The target is a RidA family protein with the sequence: MRQNIGGTSKWESVVGYSRAVRLGQQVFVAGTTATVEGEVVHVGDAAQQTRVILDIIGAALAQAGATLNDVVRTRIYVTDISRWEEVGRVHGEVFGEVRPATSMVQVAALIDPRLLVEIEADAVVPEQR

The starting binder is a nanobody, numbered sequentially along its chain: ELQLVESGGGLVQAGGSLTVSCAASGSIAYVVILGWSRQAPGKERELVAEIYSLGYTYYADTVKGRFTISRDNAKNTLYLQMNSLKPEDTAMYYCAAIVLEPFYTPPYRYWGQGTQVTVSG

The predicted pose of the binder on its target:
Amino acid sequence: MRQNIGGTSKWESVVGYSRAVRLGQQVFVAGTTATVEGEVVHVGDAAQQTRVILDIIGAALAQAGATLNDVVRTRIYVTDISRWEEVGRVHGEVFGEVRPATSMVQVAALIDPRLLVEIEADAVVPEQR
Amino acid sequence: ELQLVESGGGLVQAGGSLTVSCAASGSIAYVVILGWSRQAPGKERELVAEIYSLGYTYYADTVKGRFTISRDNAKNTLYLQMNSLKPEDTAMYYCAAIVLEPFYTPPYRYWGQGTQVTVSG
């Protein structure tokens, strides 16, 4: 059974995407940024943007019946790979025991130039939960 | 609807301490991040401190080591303990919540009405 989780923002309805999708045991969390009601928070601070992102991803997972402990994959998109340690240390604070399969790559741009980091996550929920 | 009500502001001498509180009620289940911001006359509102659902805290450089954010989940109350207060800490202090509702909205910020803190001397 498929469940689309998320709201309808101006861009979500135009582009046709969800905050998360659950299909059976699998949960796919959309690329998440440190954006609150159209405003980027913690501008210039890759570590704090990452903390906001992972807290929001955790909340989105909870809405799908999952937790951060169920995460098996993260993909991290940064605008400046030379700052990888700032982002990676925060990722490690959250996922140090879970240790998902992870990639981090530099991209030419994110949708707003004030964004330094975007993260997507995949989770697999245990069958009985 | 989420409601945020600040209290505990007042007049305090420089070097003193004060605790401000924020009582949350209504749709609190969807709150992701709680925090305090402040606005002095003629200045932009600035972030002071945050507490994350995952347990992390954040403090602005101007308050690190002097202010402590905490929450009491049983009372749905957010606190800011302010020590070693300075005249430049004088501001209206606002409680804020970042909320992620299950449907139809991106994450957004919900604000209280504020409580005035005045530091003299």

All structures and changes in binding come from a computational model that evaluates predicted interfaces; none is measured.

The first candidate carries P107M in CDR3. In the starting design, which serves as the initial reference, P107 rests against target I56 and forms a backbone-to-backbone hydrogen bond with target E37. With P107M, predicted binding weakens sharply. The model cannot place this binder on the target with confidence, so a long, flexible side chain may fit poorly where the compact proline sits.

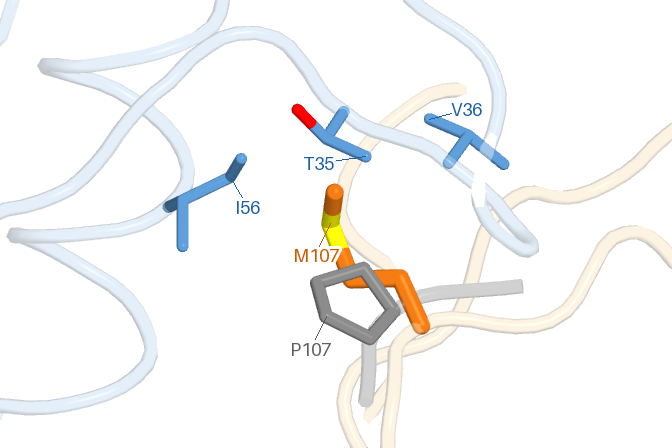
P107M is shown beside target T35, V36 and I56, with the old side chain in gray, the new one in orange and target residues in blue. Each close-up shows one of several predicted models, with close polar atoms joined by dashes; the text goes by what most predictions agree on, which may be fewer bonds.

P107L puts leucine at the same position, next to target I56 and E37. Binding to the target is computed for this variant, and the result is approximate parity with the reference, which is retained. L107 preserves the proline's contacts and also reaches target V36, while binder E101 loses its backbone hydrogen bond to target R19. The proline ring thus seems dispensable if a branched aliphatic side chain takes its place.

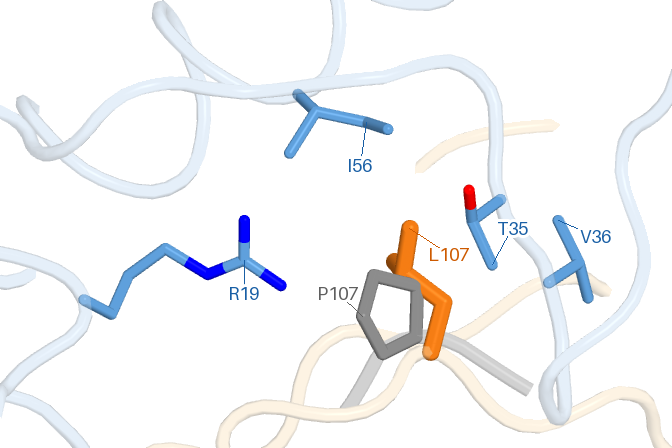
P107L is shown with target R19, T35, V36 and I56.

In CDR2, Y58R replaces a tyrosine that lies against target H42 and Q48. According to the prediction, Y58R makes the binder far worse at holding the target. No reliable bound arrangement emerges. A flexible, positively charged arginine probably cannot reproduce the packing of the aromatic ring.

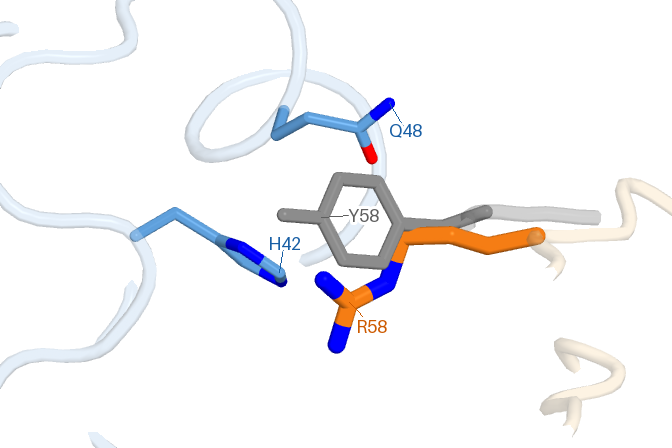
Y58R is shown with target H42 and Q48.

E50D shortens a CDR2 glutamate that hydrogen-bonds to target H42. If E50D is made, the binder is expected to bind the target less well. D50 has no consistent contact with the target. Aspartate keeps the charge but is one methylene shorter, which likely leaves the histidine out of reach.

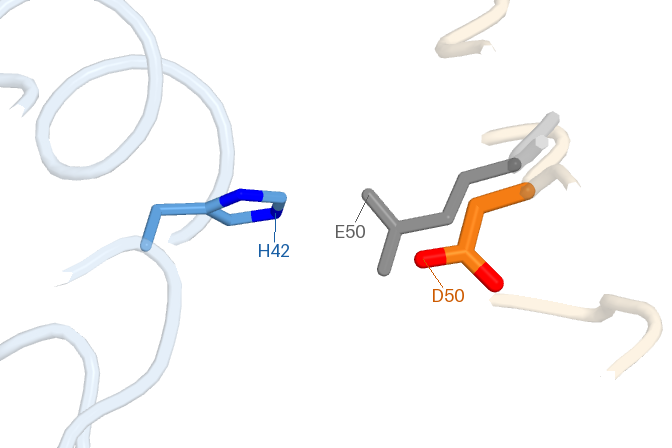
E50D is shown with target H42.

V32F puts an aromatic ring in CDR1, where the valine sits against target D55 and I56. Carrying V32F, the binder is predicted to attach much less firmly. Its placement becomes uncertain, plausibly because phenylalanine needs more room than this stretch of target helix allows.

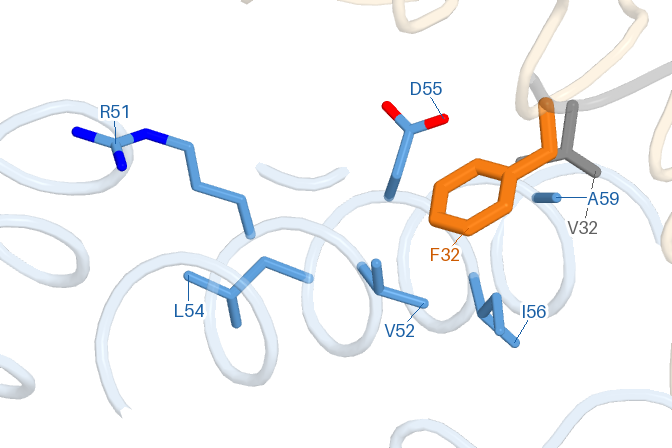
V32F is overlaid on the reference pose, near target V52, D55, I56 and A59.

Y58Q offers a neutral amide in place of the CDR2 ring that contacts target H42 and Q48. Introducing Y58Q greatly decreases the binder's predicted affinity. The model again settles on no dependable complex, suggesting that hydrogen-bonding capacity cannot stand in for the ring, even without arginine's charge.

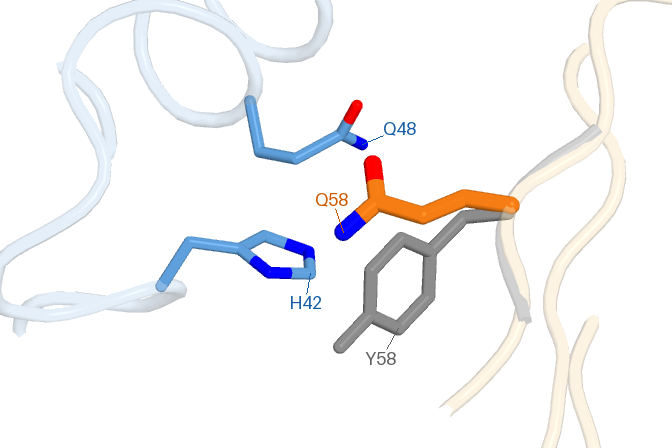
Y58Q is overlaid on the reference pose, near target H42 and Q48.

Y56M changes another CDR2 tyrosine, which leans on target R51, E93 and V94. With Y56M, modelled binding weakens. M56 still meets target R51 and V94 but no longer E93, and binder I33 gains a contact with target D55. The narrower methionine probably covers this patch less fully than a ring does.

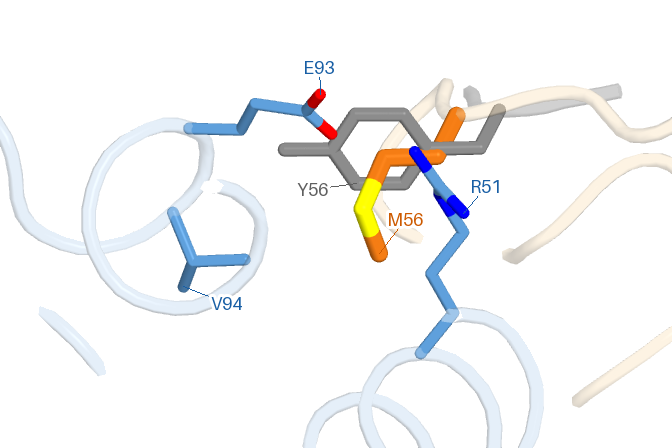
Y56M is shown with target R51, E93 and V94.

Y58L exchanges the tyrosine facing target H42 and Q48 for an aliphatic residue. When binding is modelled for this variant, the result is a large loss relative to the reference. No trustworthy pose is obtained. Since charged, polar and aliphatic replacements all fare badly, the position appears to need tyrosine's flat aromatic face.

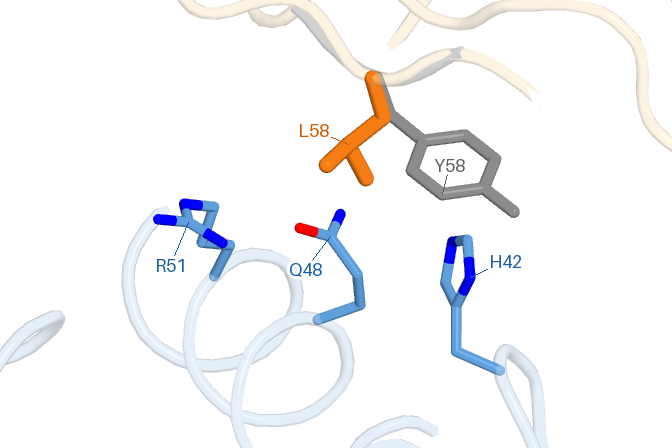
Y58L is overlaid on the reference pose, near target H42, Q48 and R51.

F103G removes a CDR3 side chain that only grazes target G6. According to the prediction, F103G makes the binder better at holding the target, and this candidate becomes the reference. G103 lightly brushes target G6 and G7, and the neighboring binder residue Y104 now settles against both. Backbone hydrogen bonds from binder E101 to target R19 and from binder P102 to target G6 are lost. Glycine may let the loop adopt a better-fitting shape at the cost of a ring that contributes little.

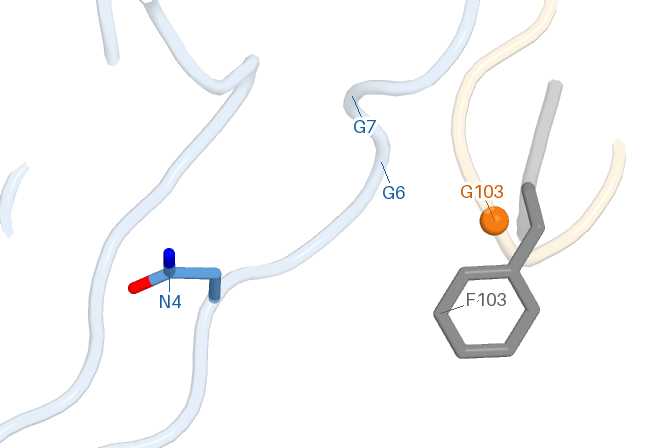
F103G is shown with target N4, G6 and G7.

On the F103G background, Y52A truncates a CDR2 tyrosine that hydrogen-bonds to target H42 and Q48 and lies across target R51, V52 and D55. If Y52A is made, the binder is predicted to bind far worse. A52 retains only a faint contact with target D55. Binder S53 loses its backbone hydrogen bond to that aspartate, and binder Y104 leaves target G6 and G7, although binder T105 gains packing and a hydrogen bond with target E12. The tyrosine likely anchors CDR2 and helps position its neighbors.

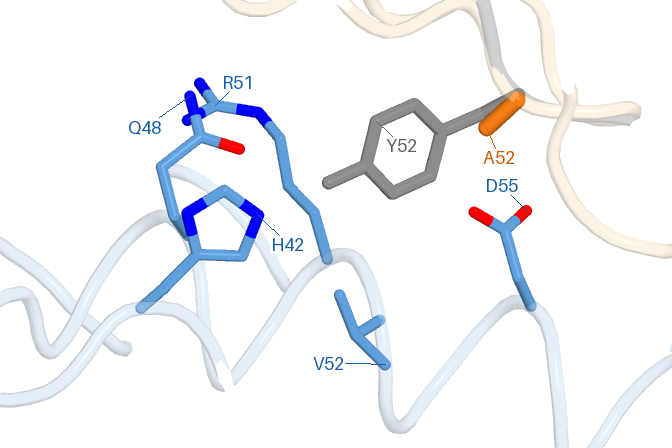
Y52A is shown with target H42, Q48, R51, V52 and D55.

Y52N replaces the same tyrosine, which bridges target H42 and the helix bearing Q48 and D55, with a small polar residue. Carrying Y52N, the binder is expected to attach far less firmly. The model finds no convincing way to seat it. Like alanine, asparagine is probably too small to cover the helix and reach the tyrosine's hydrogen-bond partners.

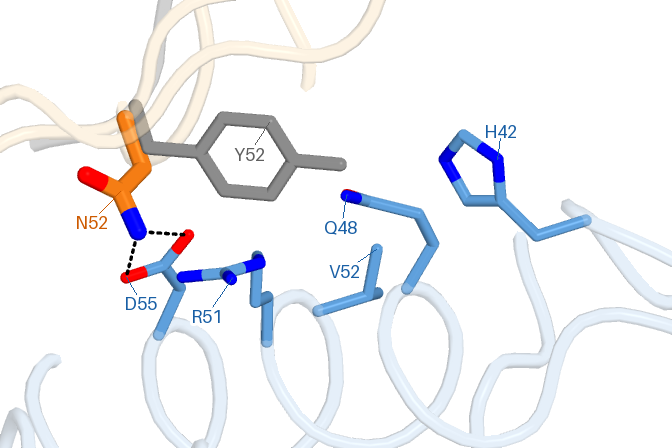
Y52N is shown with target H42, Q48, R51, V52 and D55.

P107R brings a positive charge to the CDR3 position that touches target I56 and pairs with the backbone of target E37. Introducing P107R strongly reduces computed affinity. The bound geometry is left in doubt. Arginine's length and charge both seem ill suited to a site that accepts proline or leucine but not methionine.

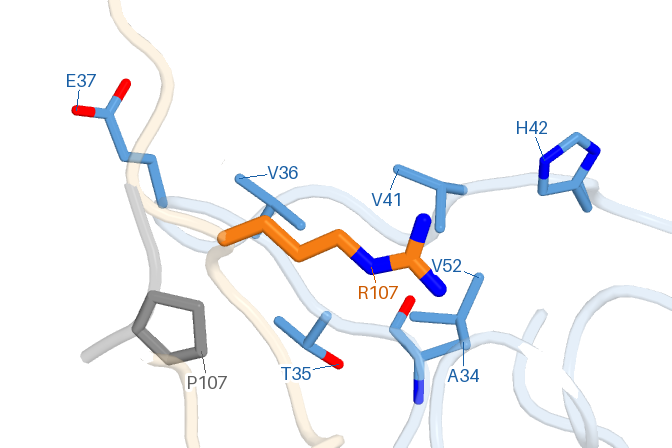
P107R is overlaid on the reference pose, near target T35, V36, E37, H42 and V52.

I98L swaps a CDR3 isoleucine resting on target V36 for its isomer. With I98L, predicted binding declines. L98 still contacts target V36, but binder V32 loses touch with target I56, while binder Y56 gains packing and a hydrogen bond with target Q48. Moving the side-chain branch may shift how the binder sits, though the contacts do not clearly explain the loss.

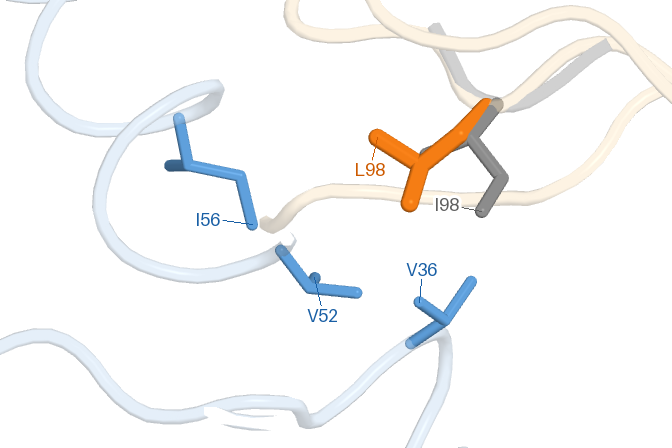
I98L is shown with target V36, V52 and I56.

L100A trims a CDR3 leucine that nestles among target R19, A59 and A60 and makes a backbone hydrogen bond to target Q63. Binding is computed for the L100A variant, and the result is a steep loss relative to the reference. The complex can no longer be modelled reliably. Because alanine could in principle keep the backbone bond, the missing hydrophobic bulk is the likelier cause.

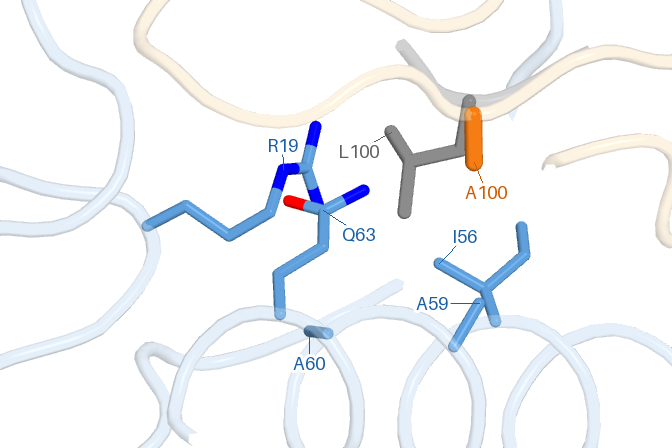
L100A is overlaid on the reference pose, near target R19, I56, A59, A60 and Q63.

P107N substitutes a short amide for the proline beside target I56 and E37. According to the prediction, P107N makes the binder much worse at holding the target. No well-defined pose results. Asparagine is close in size to the tolerated leucine, so its polarity is the probable liability next to the nonpolar target V36 and I56.

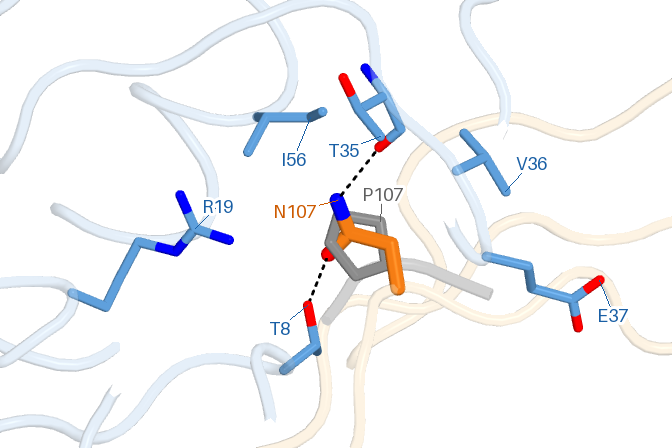
P107N is shown with target R19, T35, V36, E37 and I56.

Y56W enlarges a CDR2 aromatic residue that, in the current reference, rests only on target R51. If Y56W is made, the binder is predicted to bind better, and the substitution joins F103G in the reference. W56 spreads over target R51, V90 and V94 and hydrogen-bonds to target E93. Elsewhere, binder R109 gains a backbone hydrogen bond to target E37, and binder Y104 loses contact with target G7. The indole offers a broad nonpolar face and an NH donor, which plausibly match this patch better than tyrosine does; methionine offers neither.

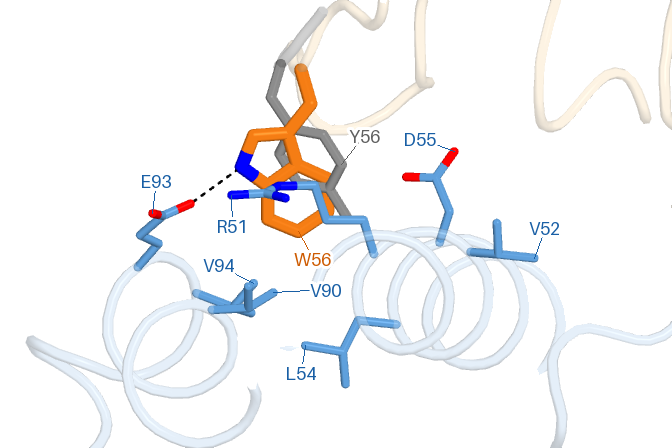
Y56W is shown with target R51, V90, E93 and V94.

P106E replaces a CDR3 proline that abuts target S9 with an acidic residue. Carrying P106E, the binder is expected to attach more firmly, and this candidate, which retains F103G and Y56W, becomes the reference. E106 hydrogen-bonds to target Y17. Along the same binder loop, G103 gains a backbone-to-backbone hydrogen bond with target T8, T105 meets target Y17, and L100 regains contact with target R19. The benefit may come both from the new polar bond and from releasing proline's constraint on the loop.

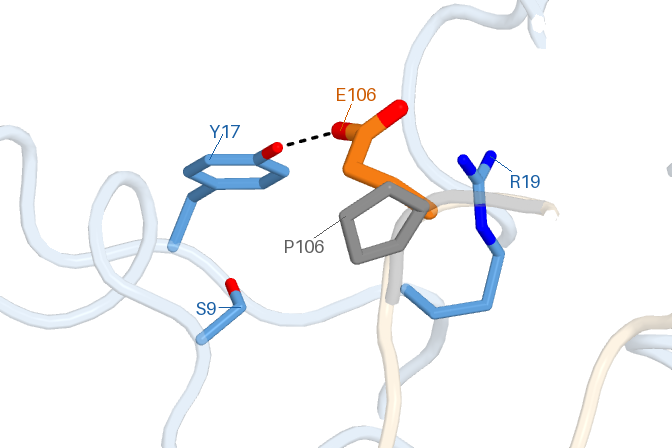
P106E is shown with target S9, Y17 and R19.

S53Y adds a large ring at a CDR2 serine that forms a backbone hydrogen bond with target D55. Introducing S53Y greatly lowers predicted affinity, and the reference stands. Y53 keeps the backbone bond and adds no contact, so the contacts do not account for the drop. The extra bulk may strain the loop.

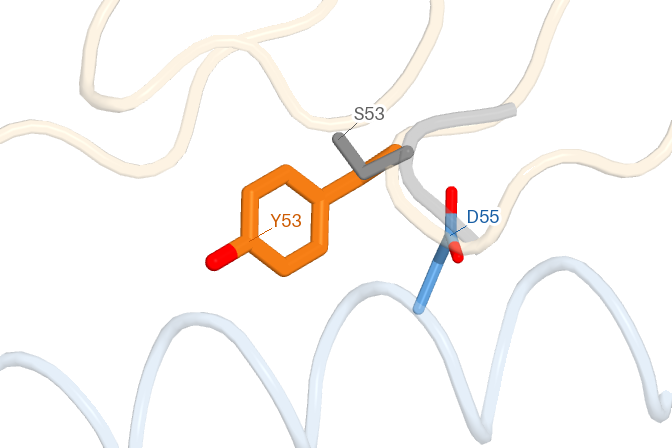
S53Y is shown with target D55.

The best design of the series combines F103G, Y56W and P106E. It is predicted to bind far better than the starting design, and its interface is modelled with confidence. Its sequence is: ELQLVESGGGLVQAGGSLTVSCAASGSIAYVVILGWSRQAPGKERELVAEIYSLGWTYYADTVKGRFTISRDNAKNTLYLQMNSLKPEDTAMYYCAAIVLEPGYTEPYRYWGQGTQVTVSG

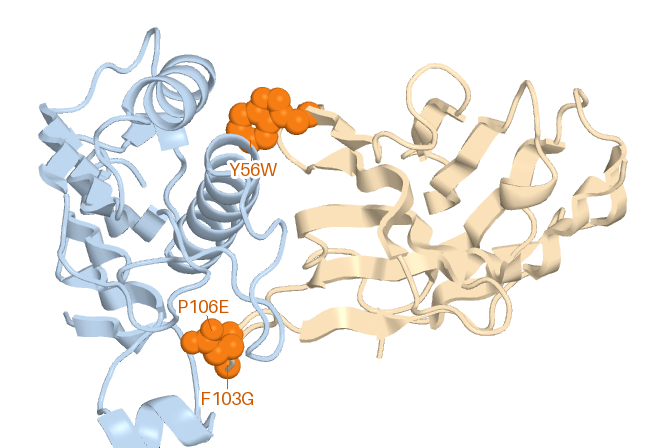
The whole final complex is shown with the target in pale blue, the binder in pale orange and the side chains changed by Y56W, F103G and P106E as orange spheres.

The predictions favor a binder whose CDR2 presents aromatic rings to target H42 and the nearby helices. Tyrosine is preferred at binder position 52, where it combines packing with hydrogen bonds to target H42 and Q48, and at position 58, where it lies against those same residues. Tryptophan is preferred at position 56, facing target R51, V90, E93 and V94. Position 50 appears to need the full length of glutamate to reach target H42. Non-aromatic replacements of these rings are disfavored, as are large rings at binder positions 32 and 53, close to target D55.

In CDR3, the predictions favor aliphatic side chains of particular shapes: isoleucine at position 98 against target V36, leucine at 100 against target R19, A59 and A60, and proline or leucine at 107 against target I56. The changes to avoid are altered branching at 98, truncation at 100, and long or polar side chains at 107. Between these anchors, glycine at 103 and glutamate at 106 are preferred, probably because they let the loop lie along the target's N-terminal segment and hydrogen-bond to its T8 and Y17.